# Covering a Greasy Patch on a Response Regulator

The target is a response regulator from an unclassified Acidisoma; proteins of this family relay signals in bacteria. The binder, a 64-residue minibinder, covers a surface made from one target helix and the loops beside it. Much of that surface is greasy, with phenylalanine, leucine and proline exposed, but acidic side chains sit along its edges. A good partner therefore has to offer nonpolar contact in the middle and suitable polar groups around it.

The binding verdicts below all derive from interface scores on predicted structures, so poses and outcomes alike are computed, not measured.

Target sequence: MLLVEDEAFISLLIQEAVTNLGCDIVGPTTTIAASIALLDVEQIDVALVDLALNGELCLPVADVLVDKGIPFAFVTGFGSEMLRGTRHADVPILSKPFSLPALAKLVRQLAADAAATVGEQPAS

Starting binder sequence: MSPELRRGVPAMFEQIDFVYANGLIPRRAHRELRRIARRRTFDALREVARLIPKDPAEYAAAQN

In the starting model, binder helix 1 and helix 3 do most of the work. On helix 1, R7 forms a salt bridge with target D6, the backbone of G8 hydrogen-bonds to target E7, and A11, M12, Q15 and F18 pack along target F9, P97 and F98. On helix 3, L45, V48, A49 and I52 cover target F9, L12, L13 and L100. This design is the first incumbent.

## A11G + L24F + I52T

Helix 1 residue A11 packs on target F9 and I10, loop residue L24 on S99, and helix 3 residue I52 on L13 and L100. How does the mutant fare with a smaller residue, an aromatic one and a polar one at these places?

Prediction: the mutant is a far poorer predicted binder, and the incumbent stays. The model no longer settles on a trustworthy interface. Trimming A11 and making I52 more polar may both cost nonpolar contact, though the three mutations can't be separated.

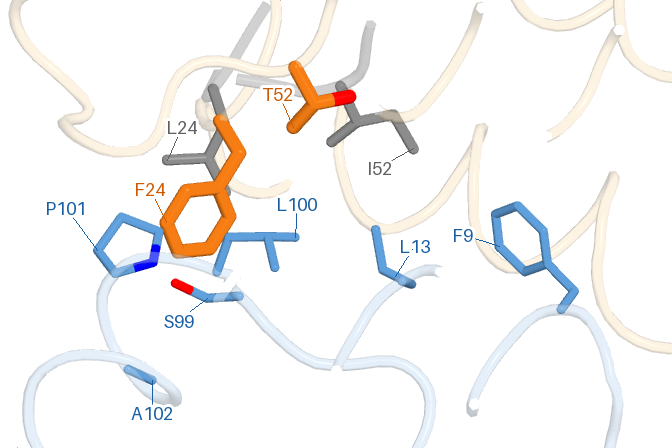
I52T and L24F laid onto the earlier design's pose, with old side chains gray, new ones orange, and target residues including L13, S99 and L100 blue. The close-ups each come from a single predicted structure, whose polar contacts are dashed; only those that persist from model to model count as bonds in the text.

## E14Q

E14, on helix 1, packs on target P97. What changes when its negative charge is replaced by a neutral amide of similar size?

Prediction: the modelled interaction gets stronger, and E14Q becomes the incumbent. Q14 actually touches P97 only lightly, while binder F42 gains contact with target L12. Removing a charge beside a nonpolar proline may help, but the contacts don't settle it.

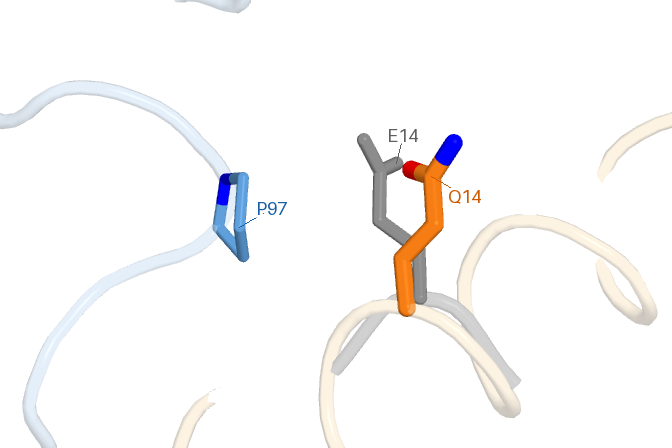
E14Q beside target P97.

## L24Y + R46F + K54W

In the incumbent, L24 grazes target S99 and helix 3 residue R46 grazes L12, while K54, also on helix 3, packs on E16 and A17. What do three aromatic side chains do here?

Prediction: the mutant is a poorer predicted binder, so the incumbent is kept. Yet contacts are plentiful: Y24 reaches S99 and P101, F46 packs on L12, and W54 covers N20, L21, L100 and A104. F42 loses L12. The contact list doesn't explain the drop; perhaps the added bulk fits poorly.

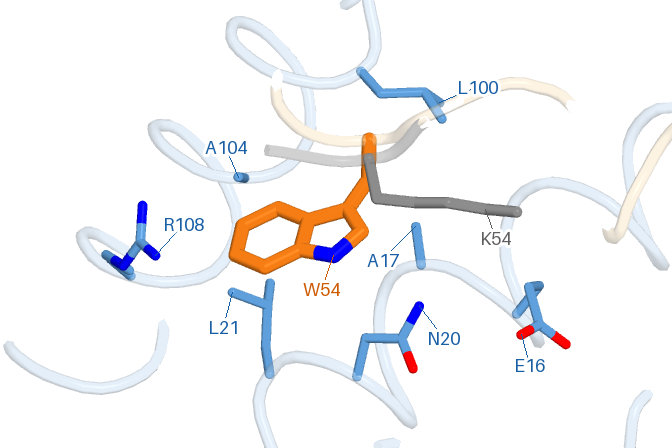
K54W near target E16, A17, N20 and L100.

## M12V + A49K + K54M

M12 packs on target F9 from helix 1. On helix 3, A49 touches F9, L12 and L13, and K54 touches E16 and A17. How does the interface respond to a shorter side chain at 12, a charge at 49 and a nonpolar chain at 54?

Prediction: predicted affinity falls sharply, and the mutant is dropped. No dependable arrangement emerges. A long, charged lysine facing nonpolar F9, L12 and L13 is a plausible culprit, but the other two mutations may contribute.

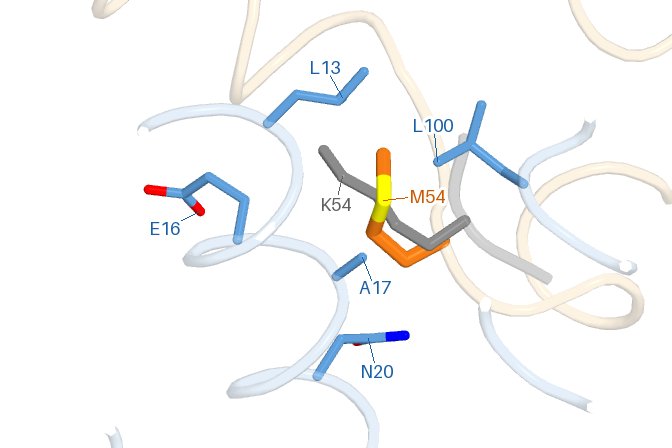
K54M laid onto the earlier design's pose, near target E16, A17 and N20.

## L24F + P53V + D55N

L24 still grazes target S99. On helix 3, P53 lightly touches L100 and D55 hydrogen-bonds to N20. Does this set of replacements shift the balance?

Prediction: binding is expected to be about the same, so the incumbent remains. F24 now packs on S99 and P101, and V53 on E16, A17, N20 and L100. Against that, N55 has no steady contact and K54 loses E16 and A17. These gains and losses may roughly cancel.

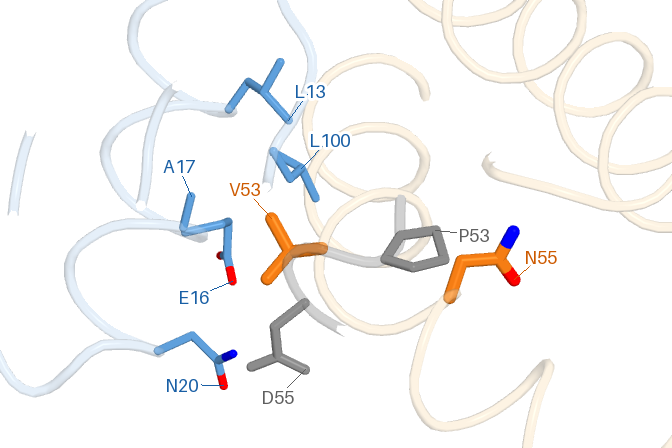
P53V and D55N near target E16, A17, N20 and L100.

## Q15M + L24E + P56A

Q15, on helix 1, packs on target F9, L13 and P97, and its side chain hydrogen-bonds to the backbone of F98. L24 grazes S99, and P56 on helix 3 has no steady contact. What happens when 15 becomes nonpolar, 24 acidic and 56 smaller?

Prediction: the mutations are predicted to improve binding by a large margin, and all three are carried forward. M15 packs on F9, I10, L13, P97 and F98. E24 packs on S99 and P101 and its side chain hydrogen-bonds to the backbone of L100. A nonpolar chain plausibly suits the greasy patch around 15, but this mutant can't divide the credit.

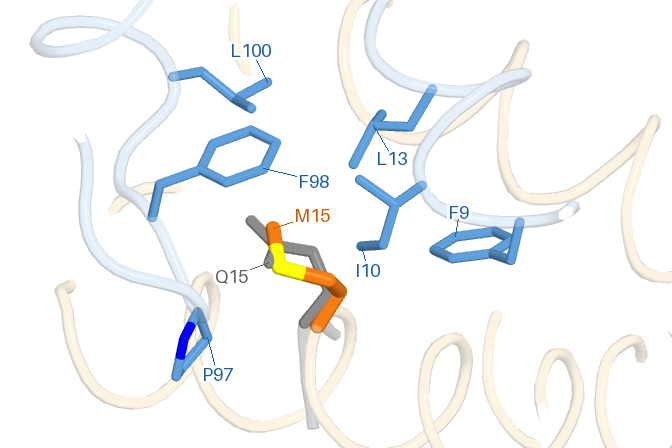
Q15M among target F9, I10, L13, P97 and F98.

## G8S + R28E + A49S

The backbone of G8 hydrogen-bonds to target E7, and A49 packs on F9, L12 and L13. R28, on helix 2, has no steady target contact. Can the interface take a serine at both contact sites along with a reversed charge at 28?

Prediction: the modelled interaction gets much weaker, and the incumbent holds. The pose can't be trusted, so there are no new contacts to read. Serine's added bulk at 8 may matter, but the mutations came together and none can be singled out.

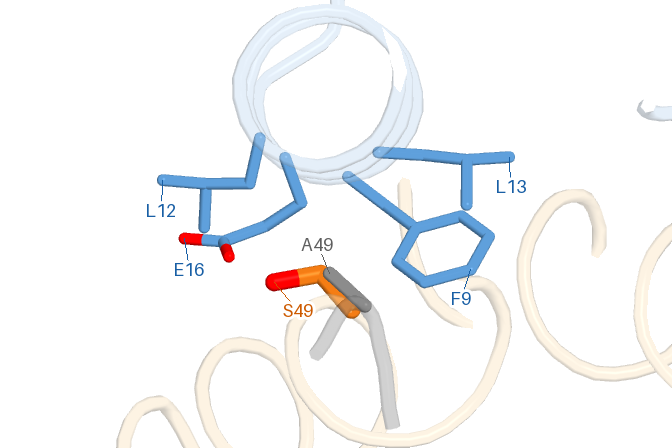
A49S near target F9, L12, L13 and E16.

## M12A + E24D + I52Q

M12 packs on target F9, and I52 on L13 and L100. E24 touches S99 and P101 and hydrogen-bonds to the backbone of L100. What follows from shortening 12 and 24 and making 52 polar?

Prediction: this is a far poorer predicted binder, and it goes no further. The model finds no reliable interface. Less nonpolar surface at 12 and 52 is a reasonable suspicion, and aspartate is shorter than glutamate, but their shares are unknown.

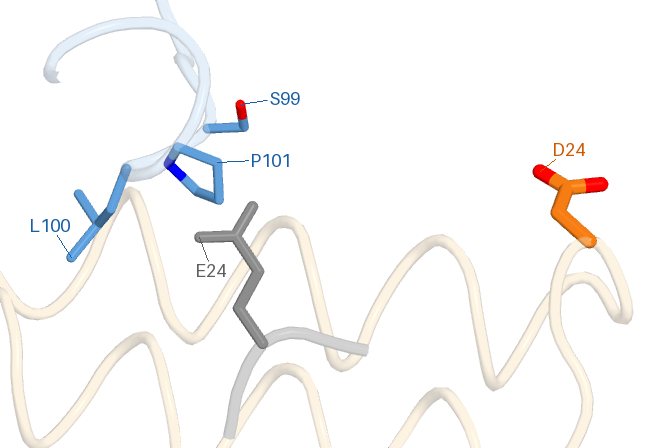
E24D laid onto the earlier design's pose, near target S99, L100 and P101.

## A49E

A49 sits on helix 3 against target F9, L12 and L13. What does a glutamate do there, as the only mutation?

Prediction: A49E is predicted to impair binding severely, and the incumbent stays. Confidence in the pose disappears. With nothing else altered, the loss belongs to this mutation; a likely reason is a larger, charged side chain placed against nonpolar residues, with target E16 also nearby.

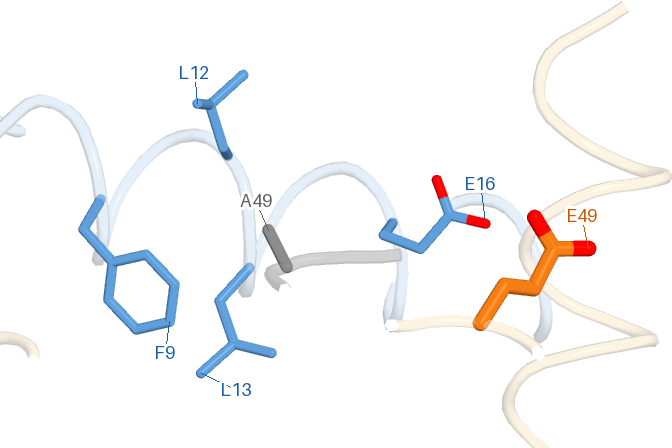
A49E laid onto the earlier design's pose, near target F9, L12, L13 and E16.

## V48I + A49L + A56M

On helix 3, V48 packs on target F9, A49 on F9, L12 and L13, and A56 grazes L100. All three replacements are larger and nonpolar. Is more greasy surface useful here?

Prediction: predicted affinity drops steeply, and the mutant is set aside. No convincing pose survives. Since polarity hardly changes, excess size is the natural suspect, though which residue is too big remains open.

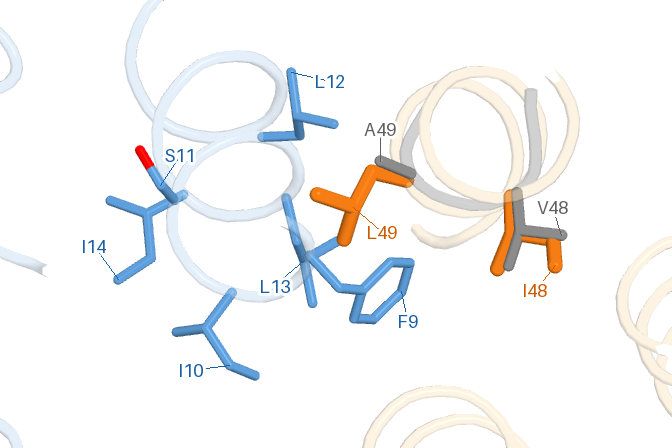
A49L and V48I laid onto the earlier design's pose, near target F9, L12 and L13.

## Q14I + F18I + A49R

On helix 1, Q14 packs on target P97, and F18 on P97, F98 and S99. A49 keeps its place against F9, L12 and L13. How does the mutant do with two isoleucines and an arginine?

Prediction: the modelled interaction is much weaker, leaving the incumbent in place. The interface can't be modelled with confidence. Arginine at 49 brings both bulk and charge to a nonpolar spot, and F18 loses its aromatic ring; either could hurt.

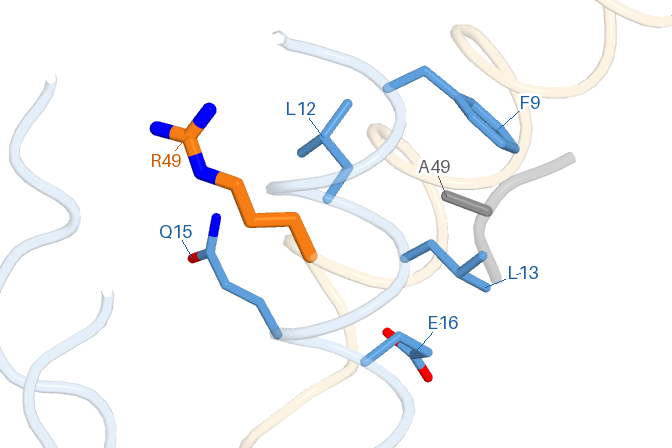
A49R laid onto the earlier design's pose, near target F9, L12, L13 and E16.

## P53D

P53, on helix 3, now packs on target L13, E16, A17 and L100. What does an aspartate do in its place?

Prediction: P53D is a far poorer predicted binder, and it is not kept. The pose becomes unreliable. As a single mutation it carries the whole loss, and a negative charge close to target E16 and nonpolar L13 is a likely reason.

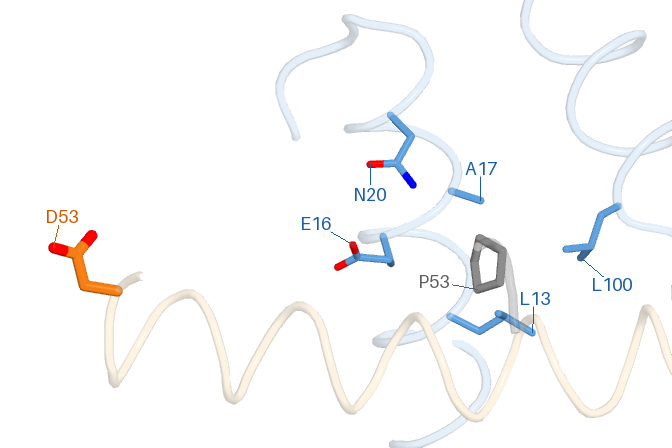
P53D laid onto the earlier design's pose, near target L13, E16, A17 and L100.

## V19L

V19, on helix 1, lightly touches target F98. Leucine is just slightly larger. Does that matter?

Prediction: predicted affinity falls by a wide margin, and valine stays. L19 grazes both F98 and L100, but contacts vanish elsewhere: A11 loses F9, Q14 loses P97 and I52 loses L100. The extra bulk may disturb how the helices settle on the target.

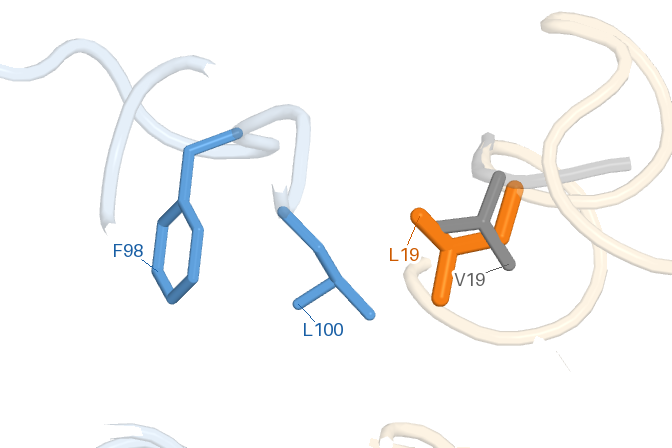
V19L near target F98 and L100.

## G8R

G8 offers its backbone to target E7 through a hydrogen bond, near acidic D6. Would a long, positive side chain find a use here?

Prediction: the mutation is predicted to impair binding greatly, so G8 is retained. R8 packs on target A8, but the backbone hydrogen bond to E7 is gone, as are R7's salt bridge with D6 and A11's contact with F9. Arginine's size probably outweighs any benefit from its charge.

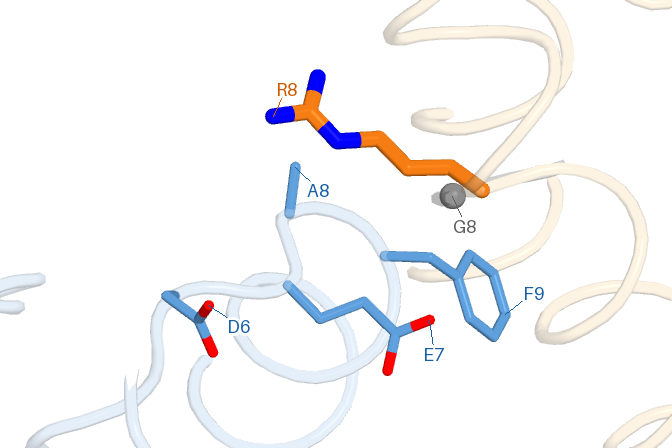
G8R near target D6, E7, A8 and F9.

## M15Q

M15 packs on target F9, I10, L13, P97 and F98. This mutation restores the starting design's glutamine while leaving the rest of the incumbent alone. How much rests on that one residue?

Prediction: the mutant is a far poorer predicted binder, and M15 stays. The model loses its confident pose. Glutamine's polar end probably suits this nonpolar pocket less well than methionine, at least in the current sequence.

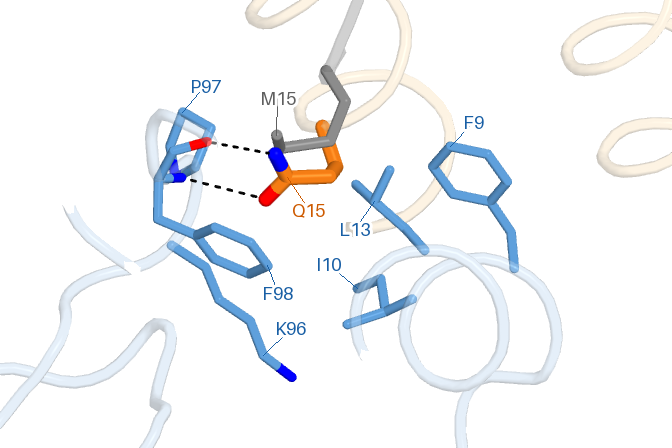
M15Q near target F9, I10, L13, P97 and F98.

## P10A + A49S + P53V

P10, on helix 1, has no steady target contact. A49 packs on target F9, L12 and L13, and P53 on L13, E16, A17 and L100. What do these three mutations do together?

Prediction: the modelled interaction gets stronger, and the mutant becomes the incumbent. S49 keeps all three of A49's contacts, and V19 gains L100. However, V53 holds only E16 and A17, and I52 loses L13 and L100. The contacts don't explain the gain, and no single mutation can claim it.

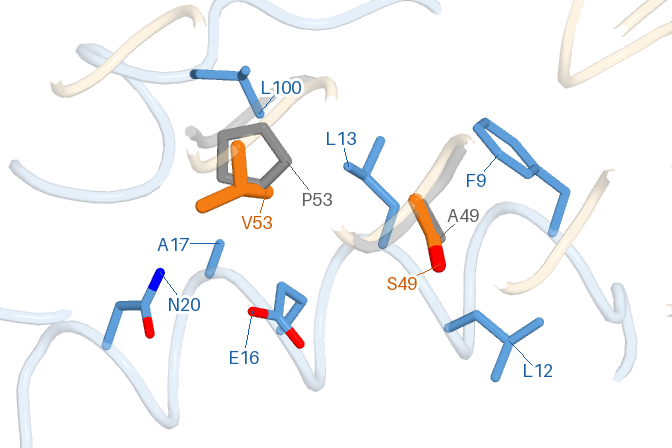
P53V and A49S near target F9, L12, L13, E16 and A17.

## E4R

E4, near the start of helix 1, lightly touches target E7. What does reversing its charge do?

Prediction: there is essentially no change in predicted affinity, and the incumbent is kept. R4 packs on target A8 instead. Removing a like charge near E7 might have been expected to help, but this edge position seems to count for little.

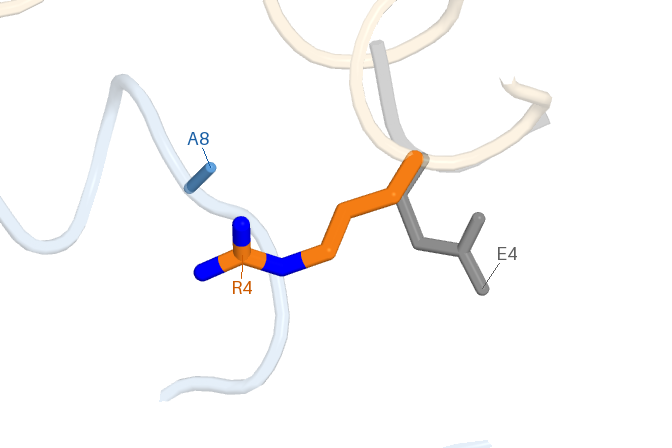
E4R near target A8.

## A11V + E24D + V48E

A11 packs on target F9 and I10, and V48 on F9. E24 hydrogen-bonds to S99 and to the backbone of L100, and packs on S99 and P101. How does the interface take a larger residue, a shorter acid and a new charge?

Prediction: predicted affinity falls heavily, and the mutant is rejected. Again there is no dependable pose. A charge at 48 facing target F9 is an obvious concern, but the other two mutations may share the blame.

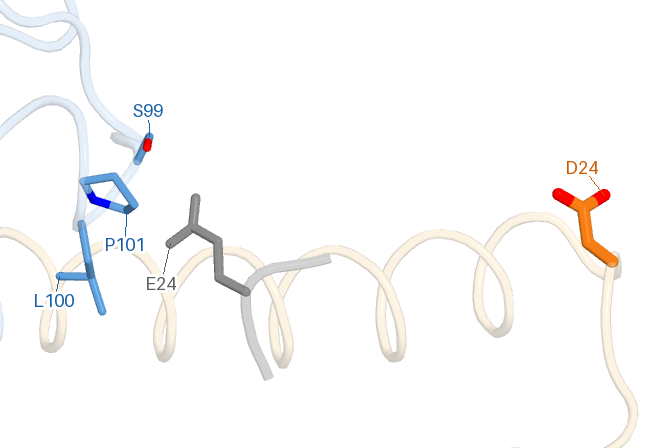
E24D laid onto the earlier design's pose, near target S99, L100 and P101.

## The best design

The overall best is the P10A + A49S + P53V mutant, which also carries E14Q, Q15M, L24E and P56A. It is a far better predicted binder than the starting design, with a confident modelled interface.

Final binder sequence: MSPELRRGVAAMFQMIDFVYANGEIPRRAHRELRRIARRRTFDALREVSRLIVKDAAEYAAAQN

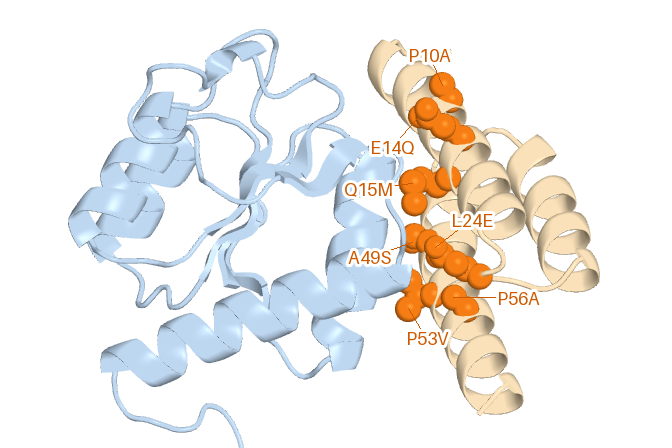
The whole final complex, with the target pale blue, the binder pale orange, and the side chains that differ from the start shown as orange spheres.

## What this target wants from a binder

The predictions favor a helix 1 that is nonpolar along its center. M15 has the clearest support: reverting it alone is costly. M12 and F18 supply more greasy contact, and shorter replacements appear only in failing combinations. Compact V19 is preferred to leucine, and neutral Q14 to glutamate.

At the edge of helix 1, the predictions favor glycine at 8, where the backbone meets target E7, beside R7 paired with target D6. R7 itself was never varied. Position 4 tolerates either charge.

Helix 3 wants a small residue at 49, against target F9, L12 and L13. Glutamate fails there alone; lysine, arginine and leucine fail in company. Serine appears in one failing and one improved mutant, so it is tolerated in the right setting. Position 53 accepts proline or valine but not aspartate.

In the loop, glutamate at 24 fits target S99, L100 and P101 well, though its gain came alongside Q15M and P56A. Aspartate there appears only in failing combinations.

The main things to avoid are charges facing the greasy center and extra bulk where helices sit close to the target. More contacts alone are no guarantee, as the three-aromatic mutant shows.